Mutating a minibinder against bacterial ribose 5-phosphate isomerase B

The target is bacterial ribose 5-phosphate isomerase B.

Target sequence: MSIVYIASDHAGFHLKDFLAEYLVGKGHEVHDLGPASDAGCDYPDSARLVTDALLQREDALGILICGTGIGMSMAANRVHGIRAALATCEFHARACRAHNNANILCLGERVTGQGLAADLADIFLSTPFEGGRHLRRVQKFD

Starting binder sequence: MIDVSNMSQEEILEEVKRRAEELKKAEGLDDVKVEVKPAYGIKNVRVYKVILYRIDPETGKKEPVLIKYARSGPRQLDLDFL

In silico complex, binder last:
């Protein structure tokens, strides 16, 4: 069980909705920060909601979804203390946690189907940071 | 946790609605509306999405105040997050 903050822009709304419901079904504590519909909303605003929440809860992880995931990654990574990773495959989802201590998974609804997205989220949430030499490297840019 | 072993899907949905109205009162949100709907689930687990929202008078859009979820297995309804 993990604590997860999730949000999207309008382009990622349906994948966000699916993942929130999927992760609740798996027994995670899911905080859905919106939107509530696919009506227009801007990815930097949604990214801020999740990054603000994570800065208040060190034991939580985030998921941000837009059309490609790229904008979410760029916006979230402007915030000190945030390490957002765009993942398009299982290895990205595992490695960003294990080696880079990523605290936000970024996905693109136009890139990743629901089945793969669920797998990536499961891997991201279940993979611990390895620490050790990886911590020293991460600290160089935190 | 609520035992739902002998409840229909409709009865479970009504229980989630009842708890969502209790949440609204507990949060002091007299001016918001409550929407509860079944959501995507996984095998043997159902998920219910609970949205407390206002209607923006200028755009007509739902502006969410709170989005919460409940989940139900075959025997237990988990309302811990409501």
């Amino acid at each position: 069980m993990s604590i997860v903050y999730i949000a999207s822009d309008h382009a990622g709304f349906h994948l966000k909705d699916f993942l929130a419901e999927y992760l609740v079904g798996k027994g995670h504590e899911v905080h859905d920060l919106g939107p509530a519909s696919d009506a227009g909303c801007d990815y930097p605003d949604s990214a801020r909601l999740v990054t603000d929440a994570l800065l208040q809860r060190e034991d939580a992880l985030g998921i941000l979804i837009c059309g490609t995931g790229i904008g979410m990654s760029m916006a979230a990574n402007r915030v000190h203390g945030i390490r957002a990773a765009l993942a398009t495959c299982e290895f990205h989802a595992r490695a960003c946690r294990a080696h880079n201590n990523a605290n936000i998974l970024c996905l693109g609804e136009r890139v990743t189907g629901q089945g793969l997205a669920a797998d990536l989220a499961d891997i991201f949430l279940s993979t611990p940071f390895e620490g050790g030499r990886h911590l020293r490297r991460v600290q160089k840019f935190d | 946790m609520i035992d739902v072993s002998n409840m229909s899907q409709e009865e479970i949905l009504e229980e989630v609605k009842r708890r969502a109205e209790e949440l609204k009162k507990a949060e002091g949100l007299d001016d918001v509306k409550v929407e509860v709907k079944p959501a995507y689930g996984i095998k043997n687990v159902r998920v219910y999405k609970v949205i407390l929202y206002r209607i923006d008078p200028e755009t007509g859009k739902k502006e969410p105040v709170l989005i919460k979820y409940a989940r139900s297995g075959p025997r237990q309804l988990d309302l811990d997050f409501l």

All structures and binding effects here are model predictions, and experiments might show something different.

1. What is the net effect on binding of mutating the starting binder's proline 64 to tryptophan and phenylalanine 81 to glycine? Result: A large predicted gain. On the binder's third strand, Pro64 reaches only the target's Ala36, whereas Trp64 lies along the loop from Leu33 to Ala36. Its broad ring plausibly suits this stretch of mostly small residues, though the mutations are not tested separately. Gly81 gives up a contact with the target's Glu29, and the binder's Ile51 picks up Ala36. Both mutations enter the running best.

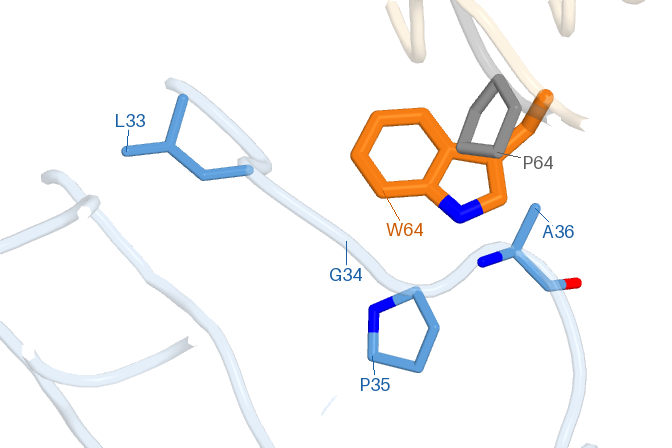
Proline 64 to tryptophan beside target Leu33 to Ala36, with the old side chain gray, the new one orange and target residues blue. Throughout, dashed lines are the polar contacts of just the one model drawn; the discussion ignores those that don't recur across predictions.

2. Is mutating tryptophan 64 to proline and arginine 71 to methionine beneficial, detrimental or neutral? Result: Strongly detrimental, by prediction. Position 64 retreats to the target's Ala36 alone. On the same strand, Met71 keeps arginine's contact with the target's Val24 but loses its hydrogen bond to the Gly25 backbone. Uncovering the target loop is a likely cost, although the two effects are mixed.

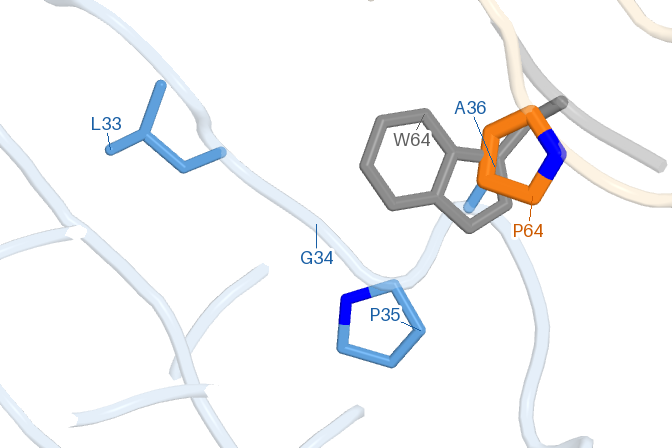
Tryptophan 64 to proline, with target Leu33, Gly34, Pro35 and Ala36.

3. How should the variant with alanine 39 to glutamine and isoleucine 67 to serine rank against the running best? Result: Far below it in predicted binding. Ala39, in a binder loop, had touched the target's Glu21, and Ile67, on the third strand, had rested against Asp32 and Ala36. The variant cannot be placed reliably, so its contacts are unknown. Small, polar serine may be a poor substitute for isoleucine's hydrophobic bulk.

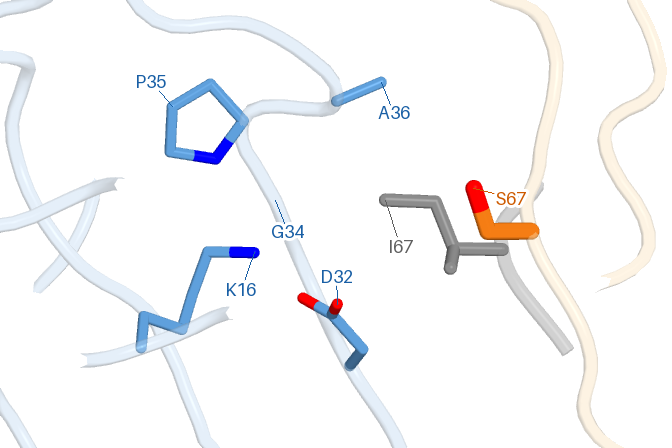
Isoleucine 67 to serine, with target Lys16, Asp32 and Gly34 to Ala36.

4. What is the binding outcome of lysine 61 to glutamate and leucine 66 to arginine? Result: Predicted binding is essentially unchanged. Neither third-strand position keeps in contact with the target before or after, which probably explains why the altered charges are tolerated. The running best stays as it is.

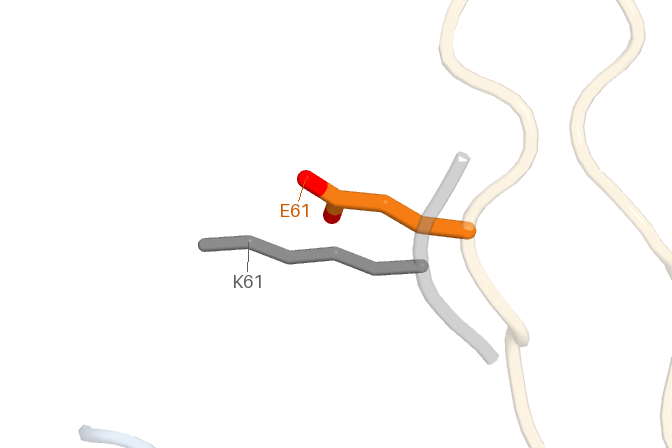
Lysine 61 to glutamate, with no target residue near enough to draw.

5. What net effect do isoleucine 67 to tyrosine and tyrosine 69 to phenylalanine have? Result: A large loss in predicted binding. Tyr67 forms a hydrogen bond to the target's Asp17 but leaves Ala36, as does the binder's Ile51. Lacking a hydroxyl, Phe69 cannot keep the hydrogen bond to the target's Asp32, and it also loses Ala20. New polar contacts, including a salt bridge from the binder's Lys49 to Glu21, apparently fail to compensate.

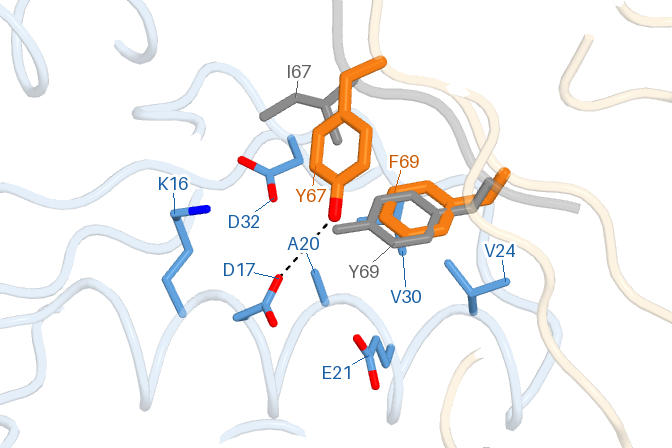
Tyrosine 69 to phenylalanine and isoleucine 67 to tyrosine, with target residues including Asp17, Ala20, Val24 and Asp32.

6. Which label fits lysine 68 to threonine with tyrosine 69 to tryptophan: beneficial, detrimental or neutral? Result: Highly detrimental in the model. Position 68 has no lasting contact either way. Trp69 sits against Ala20, Glu21 and Val24 on the target's helix but no longer reaches Asp32 on its strand. The Asp32 hydrogen bond has now vanished in both Tyr69 variants, suggesting that a ring alone is not enough.

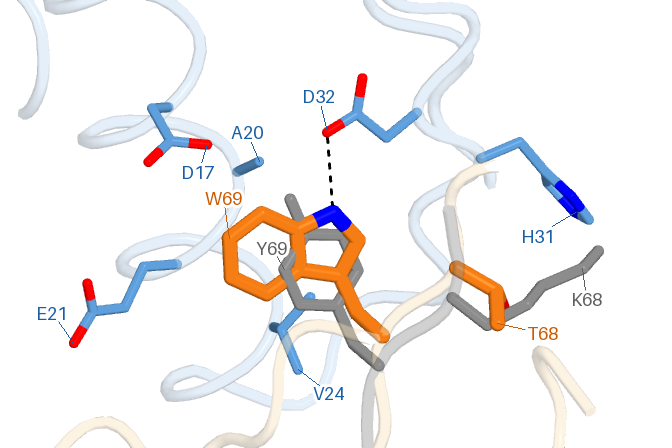
Tyrosine 69 to tryptophan and lysine 68 to threonine, with target residues including Ala20, Glu21, Val24 and Asp32.

7. Where does leucine 29 to alanine with arginine 71 to methionine rank against the running best? Result: Above it in predicted binding. Loop position 29 stays clear of the target, and Met71 keeps Val24 while giving up the Gly25 hydrogen bond. Elsewhere, the binder's Lys37 gains the target's Glu21 and Tyr40 gains Ala118, while Ala39, Val45 and Trp64 shed some contact. These shifts do not clearly explain the gain, but Met71's presence here points to the loss of Trp64 as the trouble in trial 2. Both mutations join the running best.

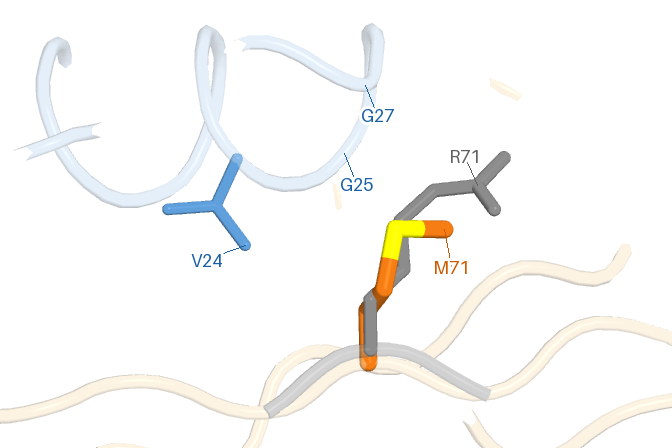
Arginine 71 to methionine, with target Val24, Gly25 and Gly27.

8. How does binding fare with tyrosine 40 to histidine and isoleucine 67 to phenylalanine? Result: It is predicted to be severely impaired. From its binder loop, Tyr40 spans the target's Phe18, Tyr22, Gly115 and Ala118. The smaller His40 hydrogen bonds to Glu21 but misses Gly115 and Ala118. Phe67 extends onto the target's Gly34 and Pro35, yet the binder's Ile51 loses Ala36. Shorter reach at 40 or crowding at 67 could be responsible.

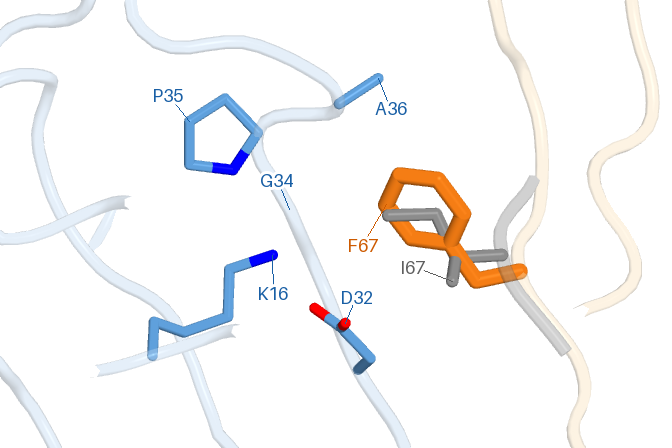
Isoleucine 67 to phenylalanine, with target Lys16, Asp32 and Gly34 to Ala36.

9. What is the net effect of lysine 49 to tyrosine and alanine 70 to valine? Result: A steep predicted loss. On the binder's second strand, Lys49 had formed a salt bridge with the target's Asp17, despite the like charge of nearby Lys16. Ala70 had only grazed Val24. No trustworthy arrangement emerges for the variant, but tyrosine cannot supply that salt bridge, a plausible reason for the decline.

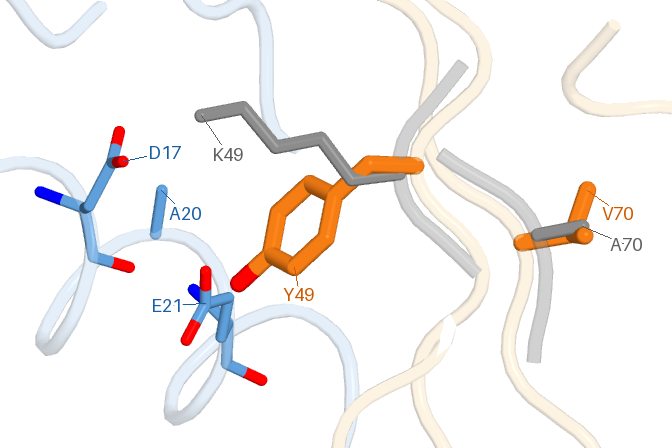
Lysine 49 to tyrosine and alanine 70 to valine, laid onto the earlier design's pose, with target Asp17, Ala20 and Glu21.

10. Are valine 47 to alanine and lysine 49 to valine together beneficial, detrimental or neutral? Result: Very detrimental to expected binding. Val47, also on the second strand, had leaned on the target's Glu21 and Val24. Alanine offers less surface, and valine at 49 has no charge to pair with Asp17. Either could matter, and the modelled complex is too uncertain to show new contacts.

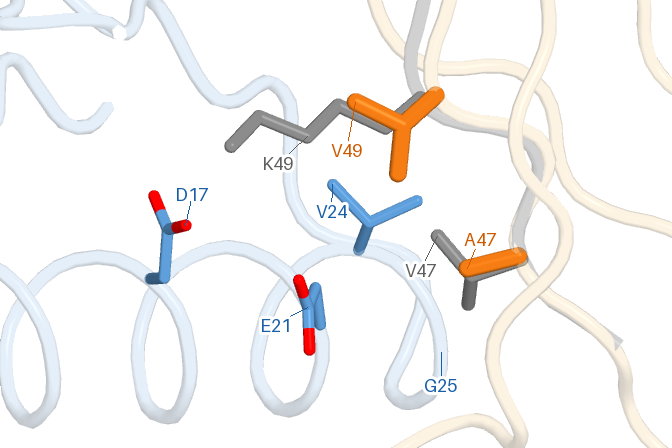
Valine 47 to alanine and lysine 49 to valine, laid onto the earlier design's pose, with target Asp17, Glu21, Val24 and Gly25.

11. How should tyrosine 40 to valine with tyrosine 69 to valine rank? Result: Far below the running best, as modelled. Val40 abandons the target patch around Phe18 and Tyr22, making only a backbone hydrogen bond to Glu21. Val69 retains just Val24. The binder shifts and forms a backbone hydrogen bond between its Ile67 and the target's Asp32, which seems a poor exchange for the two rings.

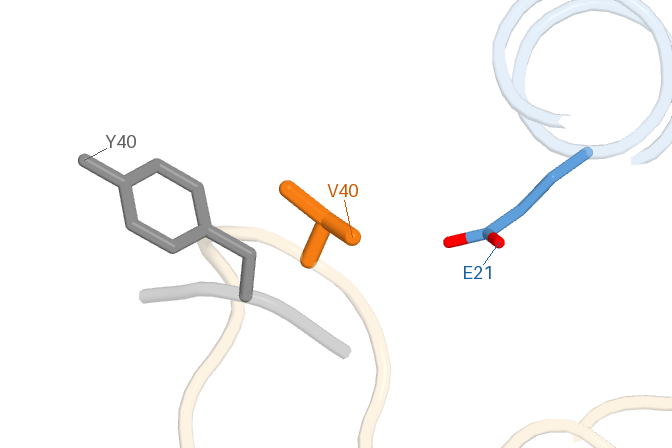
Tyrosine 40 to valine, with the old binder laid onto the new pose and target Glu21 drawn.

12. What happens to binding with tyrosine 40 to phenylalanine and tryptophan 64 to isoleucine? Result: It is markedly impaired in the prediction. Phe40 keeps the target's Phe18 and Tyr22 but loses Gly115 and Ala118, so tyrosine's hydroxyl may provide useful reach. Ile64, like proline before it, meets only Ala36, suggesting that hydrophobicity without breadth is insufficient. The binder's Ile51 and Ile67 also lose contacts.

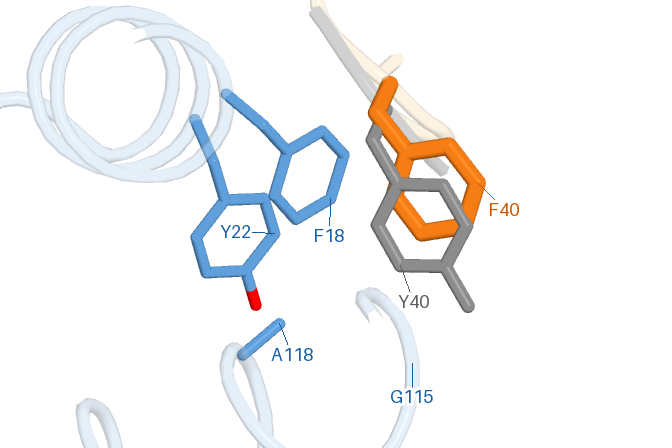
Tyrosine 40 to phenylalanine, with target Phe18, Tyr22, Gly115 and Ala118.

13. What is the net effect of tyrosine 40 to phenylalanine and lysine 49 to alanine? Result: A large net loss in computed binding. The binder settles in a different position, with Phe40 against the target's Leu33, Asp52 and Ala53, and Ala49 out of contact. Phe40 stayed at the original site in trial 12, so the Lys49 salt bridge may help fix the binder's placement.

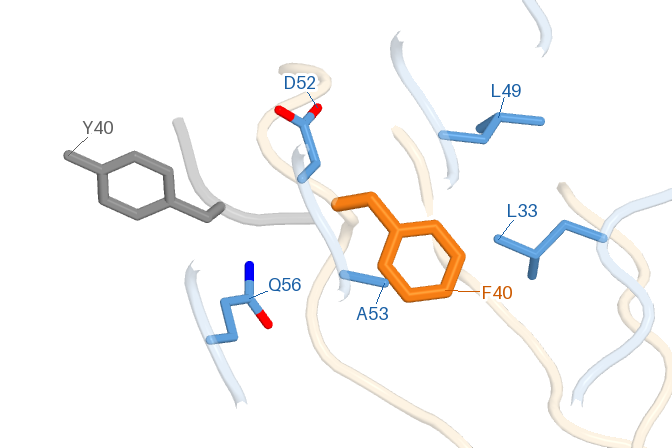
Tyrosine 40 to phenylalanine, with the old binder laid onto the new pose and target residues including Leu33, Asp52 and Ala53.

14. Is tyrosine 40 to methionine with isoleucine 67 to valine beneficial, detrimental or neutral? Result: Predicted to be heavily detrimental. The model finds no dependable placement for this variant. Flexible methionine may not replace a flat ring against the target's Phe18 and Tyr22, and valine brings one carbon fewer to the surface at Asp32 and Ala36.

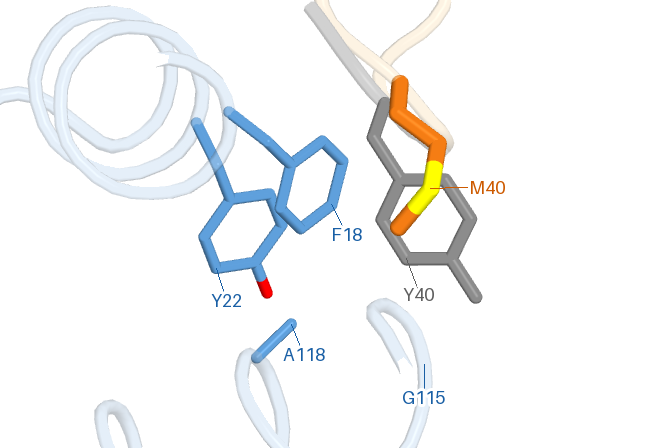
Tyrosine 40 to methionine, with target Phe18, Tyr22, Gly115 and Ala118.

15. Where does isoleucine 67 to valine with methionine 71 to tyrosine rank? Result: Far beneath the running best in predicted binding. Val67 still meets the target's Asp32 but falls short of Ala36. Tyr71 keeps Val24 and adds Gly27. Even a small trim at 67 may be costly, though the ring at 71 could share the blame.

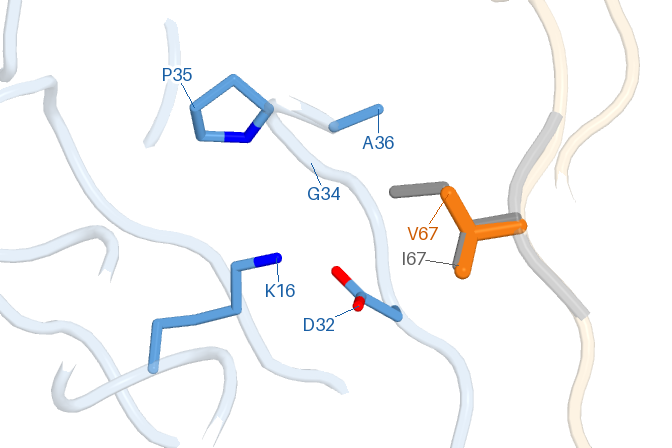
Isoleucine 67 to valine, with target Lys16, Asp32 and Gly34 to Ala36.

16. What is the binding outcome of tryptophan 64 to tyrosine and alanine 70 to tyrosine? Result: Greatly impaired binding is predicted. Tyr64 still covers the target's Gly34 to Ala36 and adds a hydrogen bond to the Leu33 backbone, while Tyr70, like alanine, merely brushes Val24. The contacts do not account for this result.

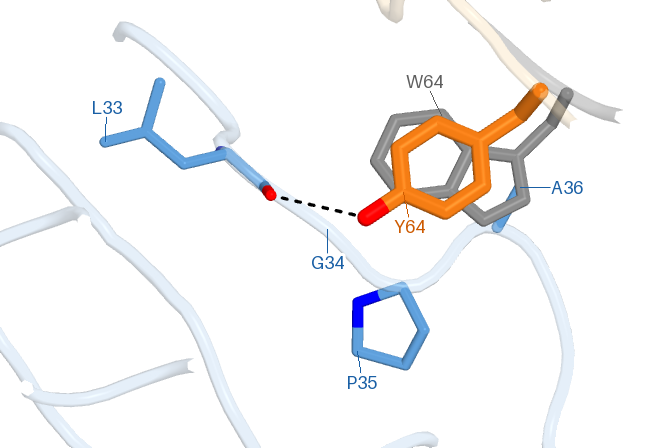
Tryptophan 64 to tyrosine, with target Leu33 to Ala36.

17. What net effect follows from alanine 39 to leucine and isoleucine 67 to threonine? Result: A predicted loss in binding. Leu39 makes firmer contact with the target's Glu21 than alanine does, and the binder's Lys49 gains a salt bridge there. However, Thr67 only skims Asp32, and both it and Ile51 leave Ala36. A smaller, more polar residue at 67 again seems unsuitable.

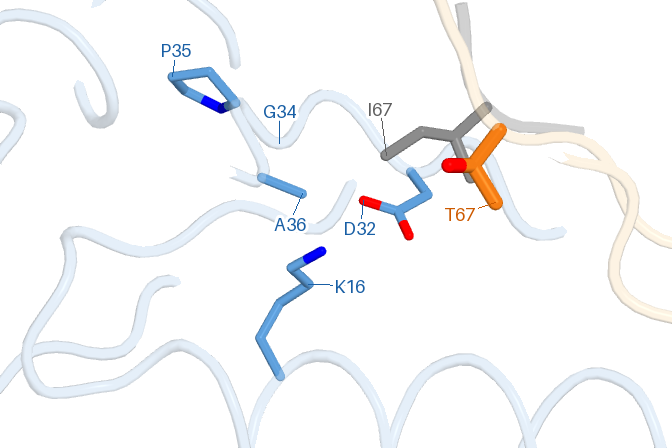
Isoleucine 67 to threonine, with target Lys16, Asp32 and Gly34 to Ala36.

18. Which label suits alanine 39 to valine with alanine 70 to leucine: beneficial, detrimental or neutral? Result: Detrimental, by prediction. Val39 rests against the target's Tyr22 and Gly25, while the binder's Ile42 loses Tyr22, so one residue may simply be displacing another. Leu70 gives up alanine's faint contact with Val24. Neither larger side chain offers an evident advantage.

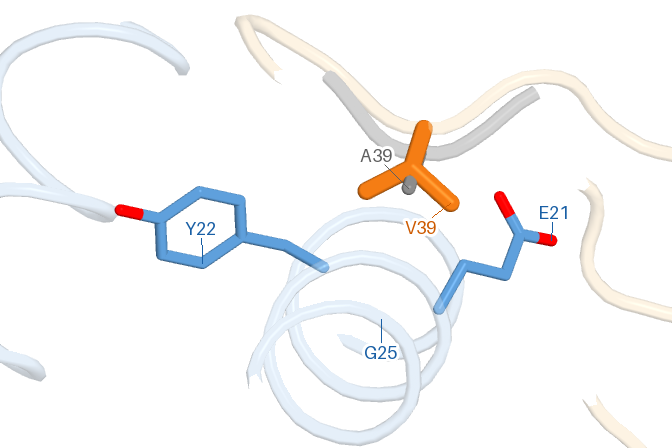
Alanine 39 to valine, with target Glu21, Tyr22 and Gly25.

Which design is best overall? It is the one from trial 7, carrying leucine 29 to alanine, proline 64 to tryptophan, arginine 71 to methionine and phenylalanine 81 to glycine. It is predicted to bind far better than the starting binder, with a confidently modelled interface.

Final binder sequence: MIDVSNMSQEEILEEVKRRAEELKKAEGADDVKVEVKPAYGIKNVRVYKVILYRIDPETGKKEWVLIKYAMSGPRQLDLDGL

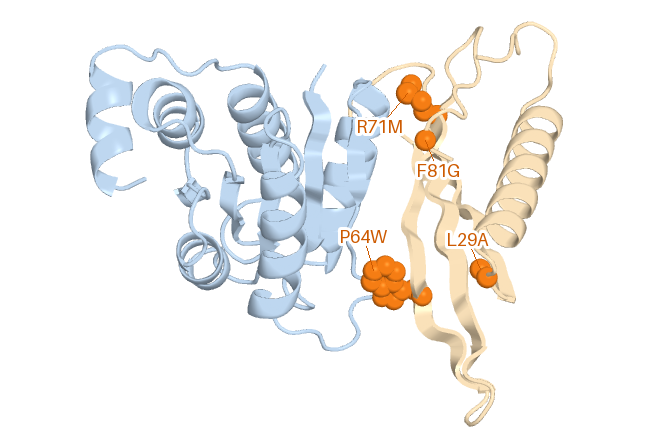
The whole final complex, with the target pale blue, the binder pale orange and side chains that differ from the start as orange spheres.

What does this target want from a binder? The predictions favor tryptophan at 64 across the target's Gly34 to Ala36 loop, with isoleucine at 67 bridging Asp32 and Ala36. They favor tyrosine at 69, its ring against the target's Ala20 and Val24 and its hydroxyl bonded to Asp32, and tyrosine at 40, reaching from Phe18 and Tyr22 to Gly115 and Ala118. A positive charge at 49 pairs with the target's Asp17. The binder's Ile42, Val47, Ile51 and Met71 add hydrophobic support, and Lys37 lies against the target's Glu21.

Because every trial pairs two mutations, these preferences are inferences. The predictions disfavor shrinking the rings at 40, 64 and 69, resizing Ile67, removing the charge at 49, and enlarging the alanines at 39 and 70. They also discourage trading close side-chain fit for an extra hydrogen bond or salt bridge.